# Fitting an antibody to a quinol monooxygenase surface

The site on quinol monooxygenase from Nannocystis posed a problem of mixed chemistry. Its helices and loops placed acidic and basic side chains beside small nonpolar patches of alanine, glycine and proline. Covering such a surface displaces water, which is favorable over nonpolar atoms but costly for polar groups left without a partner.

The target sequence was: MAIRQVITFRVQRGAAQAFIDGFGPIIDKVRGEDGCEQYELFVGHSDPDLLVMLERWRDVAAMQGALAKHYKGPDDPSVAFFRLVEGPPTRERYEV

The starting antibody Fv was: VH: QVQLVQSGAEVKKPGASVKVSCKASGYTSTDAYNNWVRQAPGQGLEWMGDIRLNTGTTQYDKKFQGRVTMTRDTSISTAYMELSRLRSDDTAVYYCARLFYDKSKKELKIVWGQGTTVTVSS VL: DIQMTQSPSFLSASVGDRVTITCRASQGISYSLAWYQQKPEKAPKRLIYAAVYLSSGVPSRFSGSGSGTEFTLTISSLQPEDFATYYCQQWYFGTSTFGQGTKLEIK

The predicted pose of the binder on its target:
């Protein structure tokens, strides 16, 4: 069953480009994973400290496998850029 | 290299207004937040508000709502803070501080002006 | 309104000492905290941003830790140039506030 996911981030004032630059290496790696059909980060048109990740995956197993490779725990240096996020991100998930 | 130069010291009477300028040099980015922070003699730092330079959108601390106006003129790389209906307890050093992303260092930077002394006395 | 409380307000220490300064937020602020050093008659200098990132040009003896409501600035081995007043500043959602400051003096 295909999965569509929308994740919304709010970052600290002026931190959007820092967040994009930090996230880029992970985004590039995830896009190369089997079953990843979309993995793109967008900046809010009206609020540039608001960012949206648009995802599409072939199935749940592909999504879980790919994300587990590239998302270590919150103390891992590869995800340190998430400390720029204010509060928990919102997530919407859809099955097709 | 970004440097901020502020306008000179001001002496004002109670009830007057003051407008402090903050001019950037070496600045090539159009997206930044210009903050205003004051410090009364012997006291701590007090955030007054900020302005986003690209949009002119402002946020003010509640303490200054109705008395402070922050503006910018991007054509001359200058931000302004105007404080009206001055009182003696507005005597302080007023700093501008510019928050921006330095892509070459991958760092969210802040650069401070030298401060502007405003004295409010009868 | 987010209130920031620093402790201690005043600290006396010797060169070479390990020094810690704490900052407590009245509500959770994630990592949205910066640390500043200020010397008399000078503008503040940012040491740490996002609670843990060392600003460029700041010596590695400075470090920041914490998240949520409790934050710590540590100076691992105090140097003569470190005698100053230290402030935390929160940047969580919209407006900003400073702590009241910690004055660090030579013993």

Nothing was tested in an assay; all structures and effects on binding were a model's predictions. Residues were numbered sequentially along each chain, without an antibody numbering scheme, and those labelled heavy or light belonged to the binder. Each trial made one substitution in the parent sequence, meaning the best design up to that point.

## Trial 1: Light position 93

Light F93, in CDR-L3, lay against target R10 and E86 and hydrogen-bonded to E86 through its backbone. For F to I at position 93, the prediction was unchanged binding, and the parent sequence stood. Isoleucine only grazed E86, suggesting that the ring's contacts brought little net benefit.

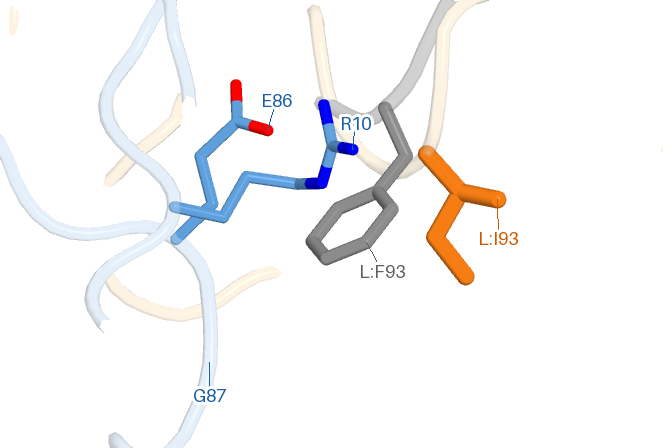
F to I at light position 93, with the old side chain gray, the new one orange and target R10, E86 and G87 blue. Here and below, any dashes link polar atoms that lie close in one sampled model; some don't hold up in repeat predictions, and the text doesn't count them.

## Trial 2: Light position 30

In CDR-L1, light S30 hydrogen-bonded to the backbone of target V85. S to A at position 30, compared with the parent sequence, was predicted to preserve affinity and was not kept. Alanine made only faint contact with target V85 and G87, so the hydroxyl appeared dispensable.

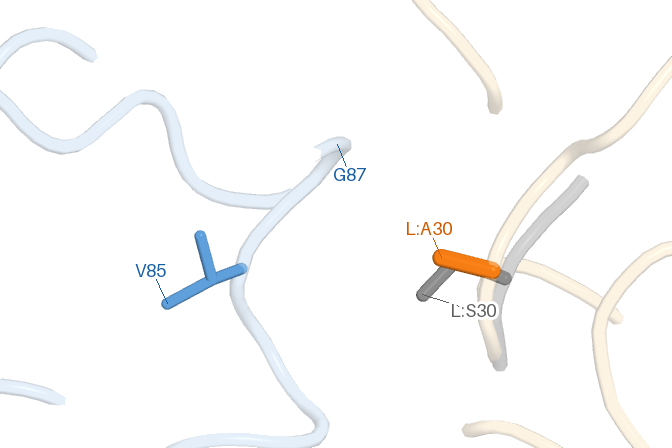
S to A at light position 30, near target V85 and G87.

## Trial 3: Heavy position 103

K to L at heavy position 103 replaced a CDR-H3 lysine that formed a salt bridge with target D21. The model flagged it as probably indistinguishable from the parent sequence, which was retained. Leucine merely brushed target Q17. The salt bridge may have earned little more than the cost of taking its charges out of water.

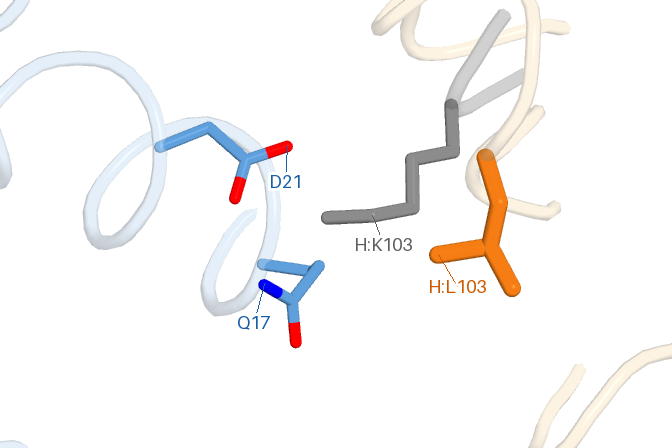
K to L at heavy position 103, with target Q17 and D21.

## Trial 4: Heavy position 103

K to E at heavy position 103 reversed the charge that paired with target D21. Predicted binding stayed level, and lysine remained. Glutamate scarcely reached target Q17, while heavy K106 took up a salt bridge with D21. That neighbor may have compensated, although leucine had been tolerated without such help.

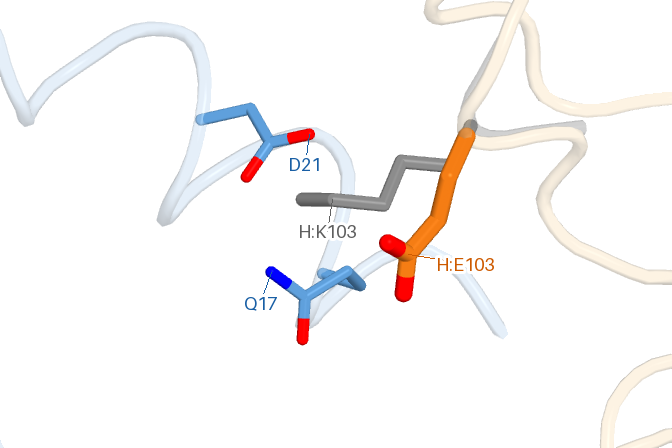
K to E at heavy position 103, with target Q17 and D21.

## Trial 5: Heavy position 101

Heavy Y101, in CDR-H3, rested on the helical target residues Q17, A18 and D21 and hydrogen-bonded to D21. Y to R at position 101 was predicted to reduce affinity greatly relative to the parent sequence and was discarded. The variant could not be placed reliably on the target. A flexible, charged chain was presumably a poor replacement for a flat ring, even with an aspartate nearby.

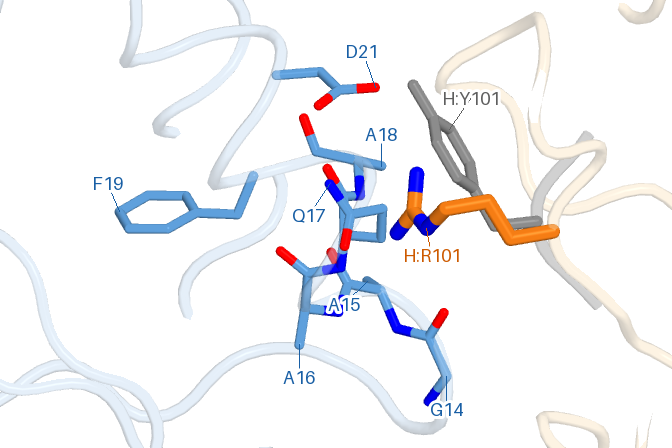
Y to R at heavy position 101, overlaid on the parent's pose, with target residues including Q17, A18 and D21.

## Trial 6: Heavy position 33

Y to A at heavy position 33 removed a CDR-H1 side chain that covered target R13 and G14 and hydrogen-bonded to D49. Modelled binding was about the same, and the parent sequence stood.

Alanine still touched R13, but the antibody shifted. Heavy R52 gained a salt bridge with target D49, heavy T55 met P48, and heavy L99 met Q12. Light S30 lost its bond to target V85, and light S32 lost its packing against Q12 and its bond to E86. These gains and losses may have cancelled.

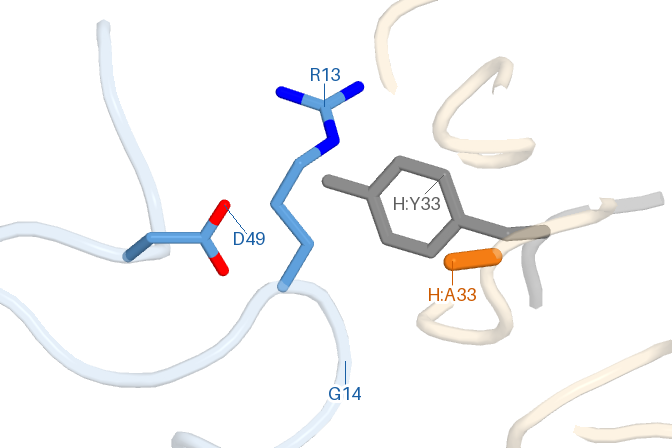
Y to A at heavy position 33, with target R13, G14 and D49.

## Trial 7: Heavy position 50

Heavy D50, in CDR-H2, formed a salt bridge with target R13. For D to N at position 50, predicted binding went down, so aspartate stayed. No dependable binding geometry emerged. Because asparagine is nearly the same size but neutral, the lost charge was the likely cause.

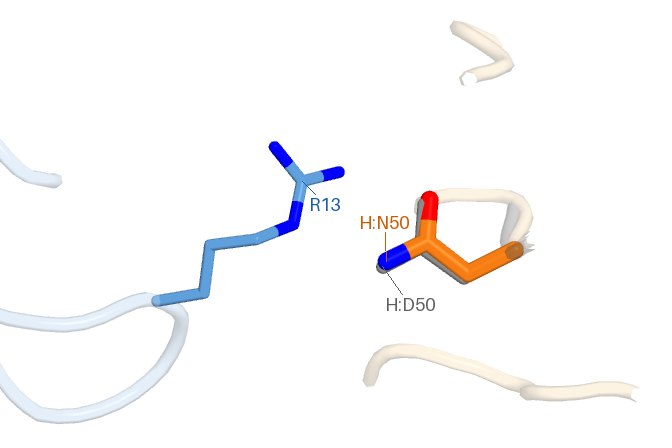
D to N at heavy position 50, overlaid on the parent's pose beside target R13.

## Trial 8: Light position 31

Light Y31, in CDR-L1, leaned against target R83. Y to F at position 31 was expected to preserve the affinity of the parent sequence and was not adopted. Phenylalanine kept the contact, which implied that the ring could supply it without the hydroxyl.

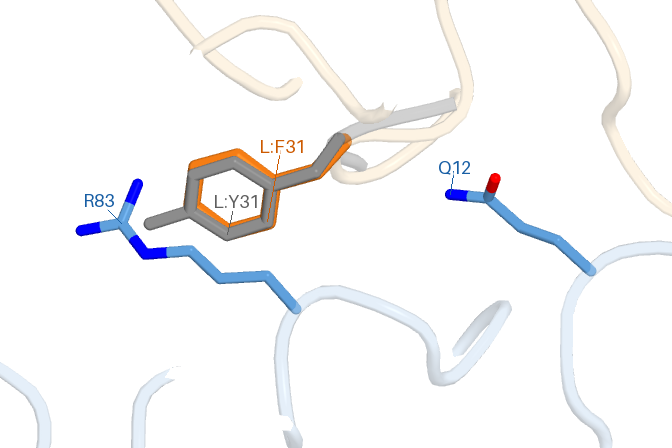
Y to F at light position 31, with target Q12 and R83.

## Trial 9: Heavy position 33

Y to F at heavy position 33 kept the ring that covered target R13 and G14 but removed the hydroxyl bonded to D49. The model marked it as probably equivalent to the parent sequence, and tyrosine remained. Phenylalanine preserved the packing without the hydrogen bond. As with alanine, that bond seemed to matter little.

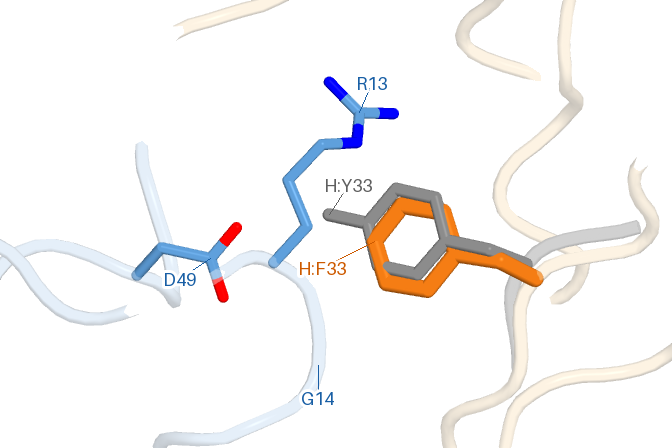
Y to F at heavy position 33, with target R13, G14 and D49.

## Trial 10: Heavy position 50

D to E at heavy position 50 lengthened the acid paired with target R13. Computed binding was flat, leaving the parent sequence in place.

Glutamate kept the salt bridge and also packed against R13. Light W91 gained packing and a backbone hydrogen bond with R13, and the light Y31 backbone bonded to target Q12, while light F93 lost its bond to E86. Beside the asparagine result, this suggested that charge mattered more than length.

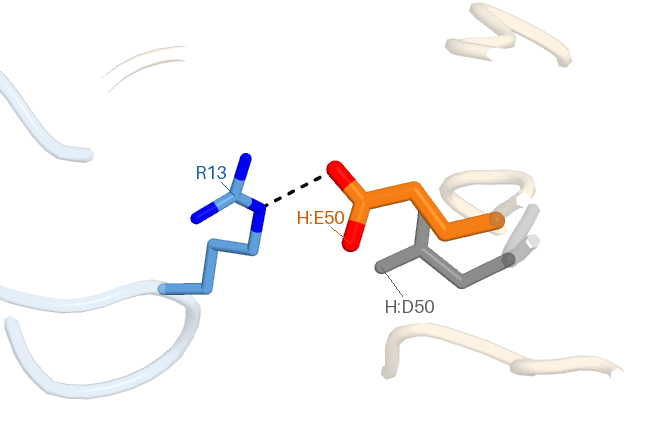
D to E at heavy position 50, beside target R13.

## Trial 11: Heavy position 101

Y to N at heavy position 101 put a small amide in place of the tyrosine spanning target Q17, A18 and D21. Compared with the parent sequence, it was predicted to reduce affinity sharply and was dropped. Its placement on the target was uncertain. Asparagine and arginine can both form hydrogen bonds, so their shared shortcoming was plausibly the missing ring.

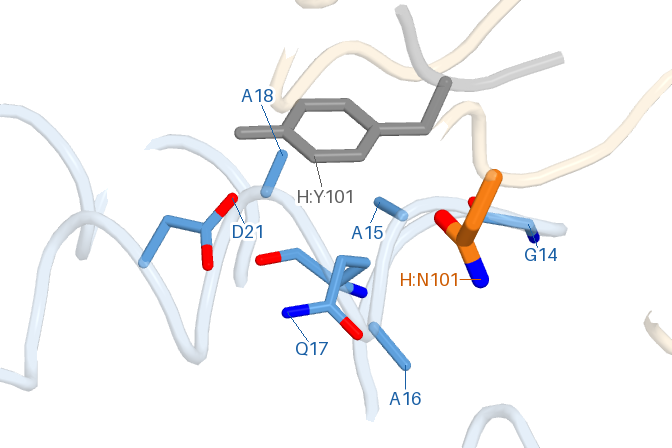
Y to N at heavy position 101, with target residues including Q17, A18 and D21.

## Trial 12: Light position 91

Light W91, in CDR-L3, made only marginal contact with target E86. The model flagged W to S at position 91 as probably tighter, and this variant became the parent sequence.

Serine touched E86 just as lightly. Light S30 moved its hydrogen bond from the backbone of target V85 to that of G87, and heavy Y33 lost its bond to D49. These contacts did not explain the gain, although removing a bulky ring may have let the loops settle more comfortably.

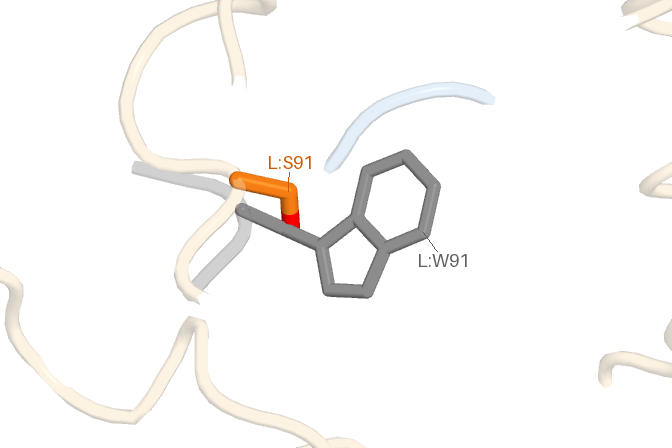
W to S at light position 91, with no target residue near enough to be drawn.

## Trial 13: Heavy position 103

K to H at heavy position 103 again replaced the lysine paired with target D21. The forecast was for level binding, and lysine was kept. Histidine lay against target Q17, heavy L108 met G14, and heavy Y33 regained its bond to D49, while light S30 lost its bond to G87. Like leucine and glutamate, histidine suggested that this salt bridge was optional.

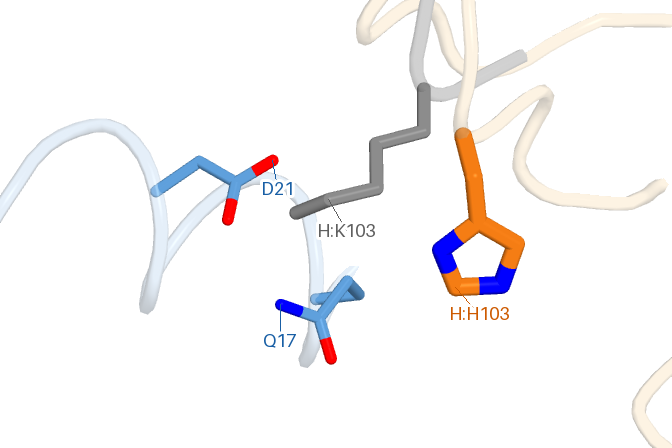
K to H at heavy position 103, with target Q17 and D21.

## Trial 14: Light position 30

Light S30 now hydrogen-bonded to the backbone of target G87. S to R at position 30 was predicted to preserve affinity, so the parent sequence was unchanged. Arginine bonded to the backbone of target V85 and stretched over E86 and G87, and heavy Y33 recovered its bond to D49. The cost of ordering a long side chain may have offset the added contact.

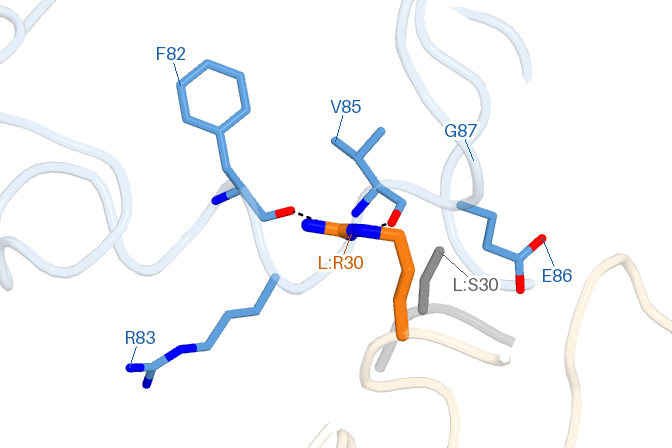
S to R at light position 30, with target residues including V85, E86 and G87.

## Trial 15: Light position 93

F to G at light position 93 removed the side chain lying against target R10 and E86, at a residue whose backbone bonded to E86. The variant was modelled as probably tighter and became the parent sequence, with light S91 retained.

Glycine kept the backbone bond and gave up the packing. Isoleucine, in an earlier parent, had lost that bond and brought no gain. Glycine perhaps allowed the loop to make the bond with less crowding or strain.

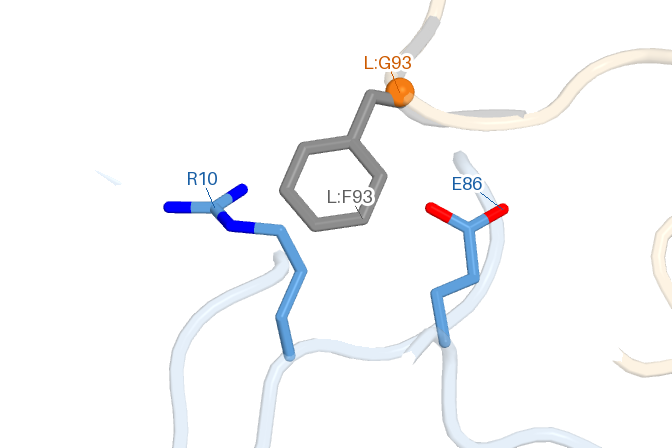
F to G at light position 93, with target R10 and E86.

## Trial 16: Heavy position 101

Y to R at heavy position 101 was repeated in the new parent sequence, replacing the tyrosine that lay along target Q17, A18 and D21 and bonded to D21. Predicted binding fell steeply, and tyrosine stayed. Again the model found no reliable arrangement, so the light chain changes had apparently not eased the need for this residue.

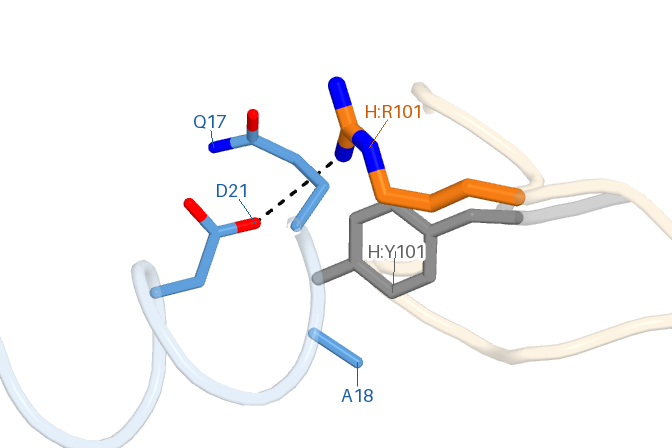
Y to R at heavy position 101, with target Q17, A18 and D21.

## Trial 17: Light position 30

S to G at light position 30 removed the side chain bonded to the backbone of target G87. Compared with the parent sequence, it was predicted to reduce affinity and was set aside.

Glycine made no lasting target contact, although heavy Y33 regained its bond to D49. Alanine and arginine had been tolerated in earlier parents, so the lost hydroxyl alone was an unlikely explanation. Glycine may instead have made CDR-L1 too flexible.

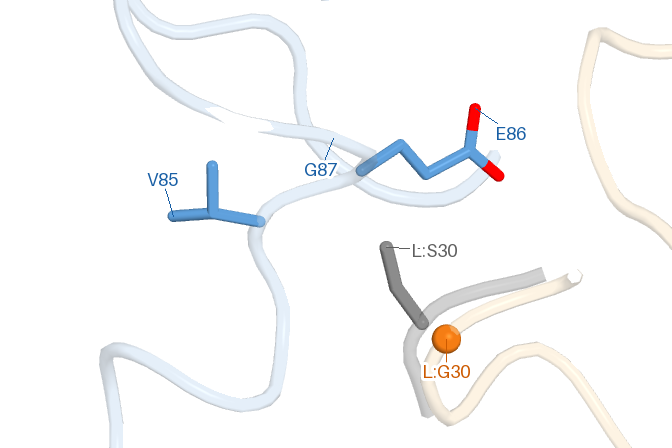
S to G at light position 30, with target V85, E86 and G87.

## Trial 18: Heavy position 52

Heavy R52, in CDR-H2, rested against P48 in a target loop. R to W at position 52 was flagged by the model as probably tighter than the parent sequence and was carried forward.

Tryptophan also lay against P48. Heavy Y33 gained packing and a hydrogen bond with target D49, and heavy L99 met R13. Aromatic faces pair well with proline rings, which plausibly improved the local fit and drew neighboring residues into contact.

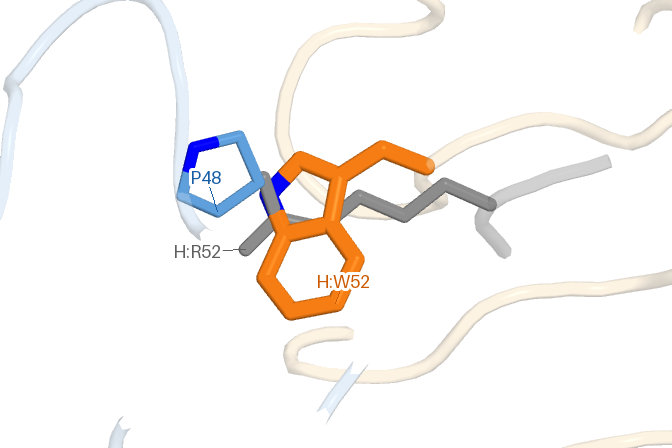
R to W at heavy position 52, beside target P48.

## The final design

The best design combined W to S at light position 91, F to G at light position 93 and R to W at heavy position 52. It was predicted to bind far better than the starting antibody, and its interface was modelled with confidence.

Its sequence was: VH: QVQLVQSGAEVKKPGASVKVSCKASGYTSTDAYNNWVRQAPGQGLEWMGDIWLNTGTTQYDKKFQGRVTMTRDTSISTAYMELSRLRSDDTAVYYCARLFYDKSKKELKIVWGQGTTVTVSS VL: DIQMTQSPSFLSASVGDRVTITCRASQGISYSLAWYQQKPEKAPKRLIYAAVYLSSGVPSRFSGSGSGTEFTLTISSLQPEDFATYYCQQSYGGTSTFGQGTKLEIK

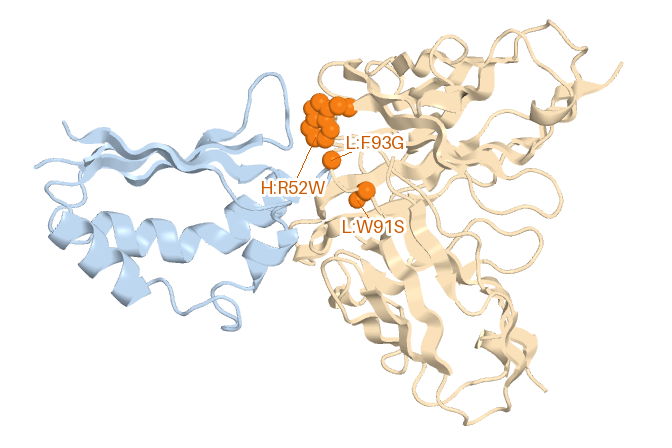
The whole final complex, with the target pale blue, the binder pale orange and the side chains that differ from the start as orange spheres.

## What this target wanted from a binder

The predictions favored an interface anchored by tyrosine at heavy position 101, against target Q17, A18 and D21, and by either acid at heavy position 50, opposite target R13. They preferred tryptophan to arginine at heavy position 52, over target P48. Near target E86 they favored small residues, serine at light position 91 and glycine at light position 93, with the glycine backbone supplying a hydrogen bond.

Other contacts allowed more freedom. Heavy position 103 accepted varied chemistry, heavy position 33 accepted phenylalanine or, with a shift in pose, alanine, and light position 31 did not need its hydroxyl. Light position 30 tolerated both small and long side chains. The predictions argued against glycine at that position, against neutralizing heavy D50 and, most strongly, against trading the ring of heavy Y101 for a nonaromatic polar or charged side chain.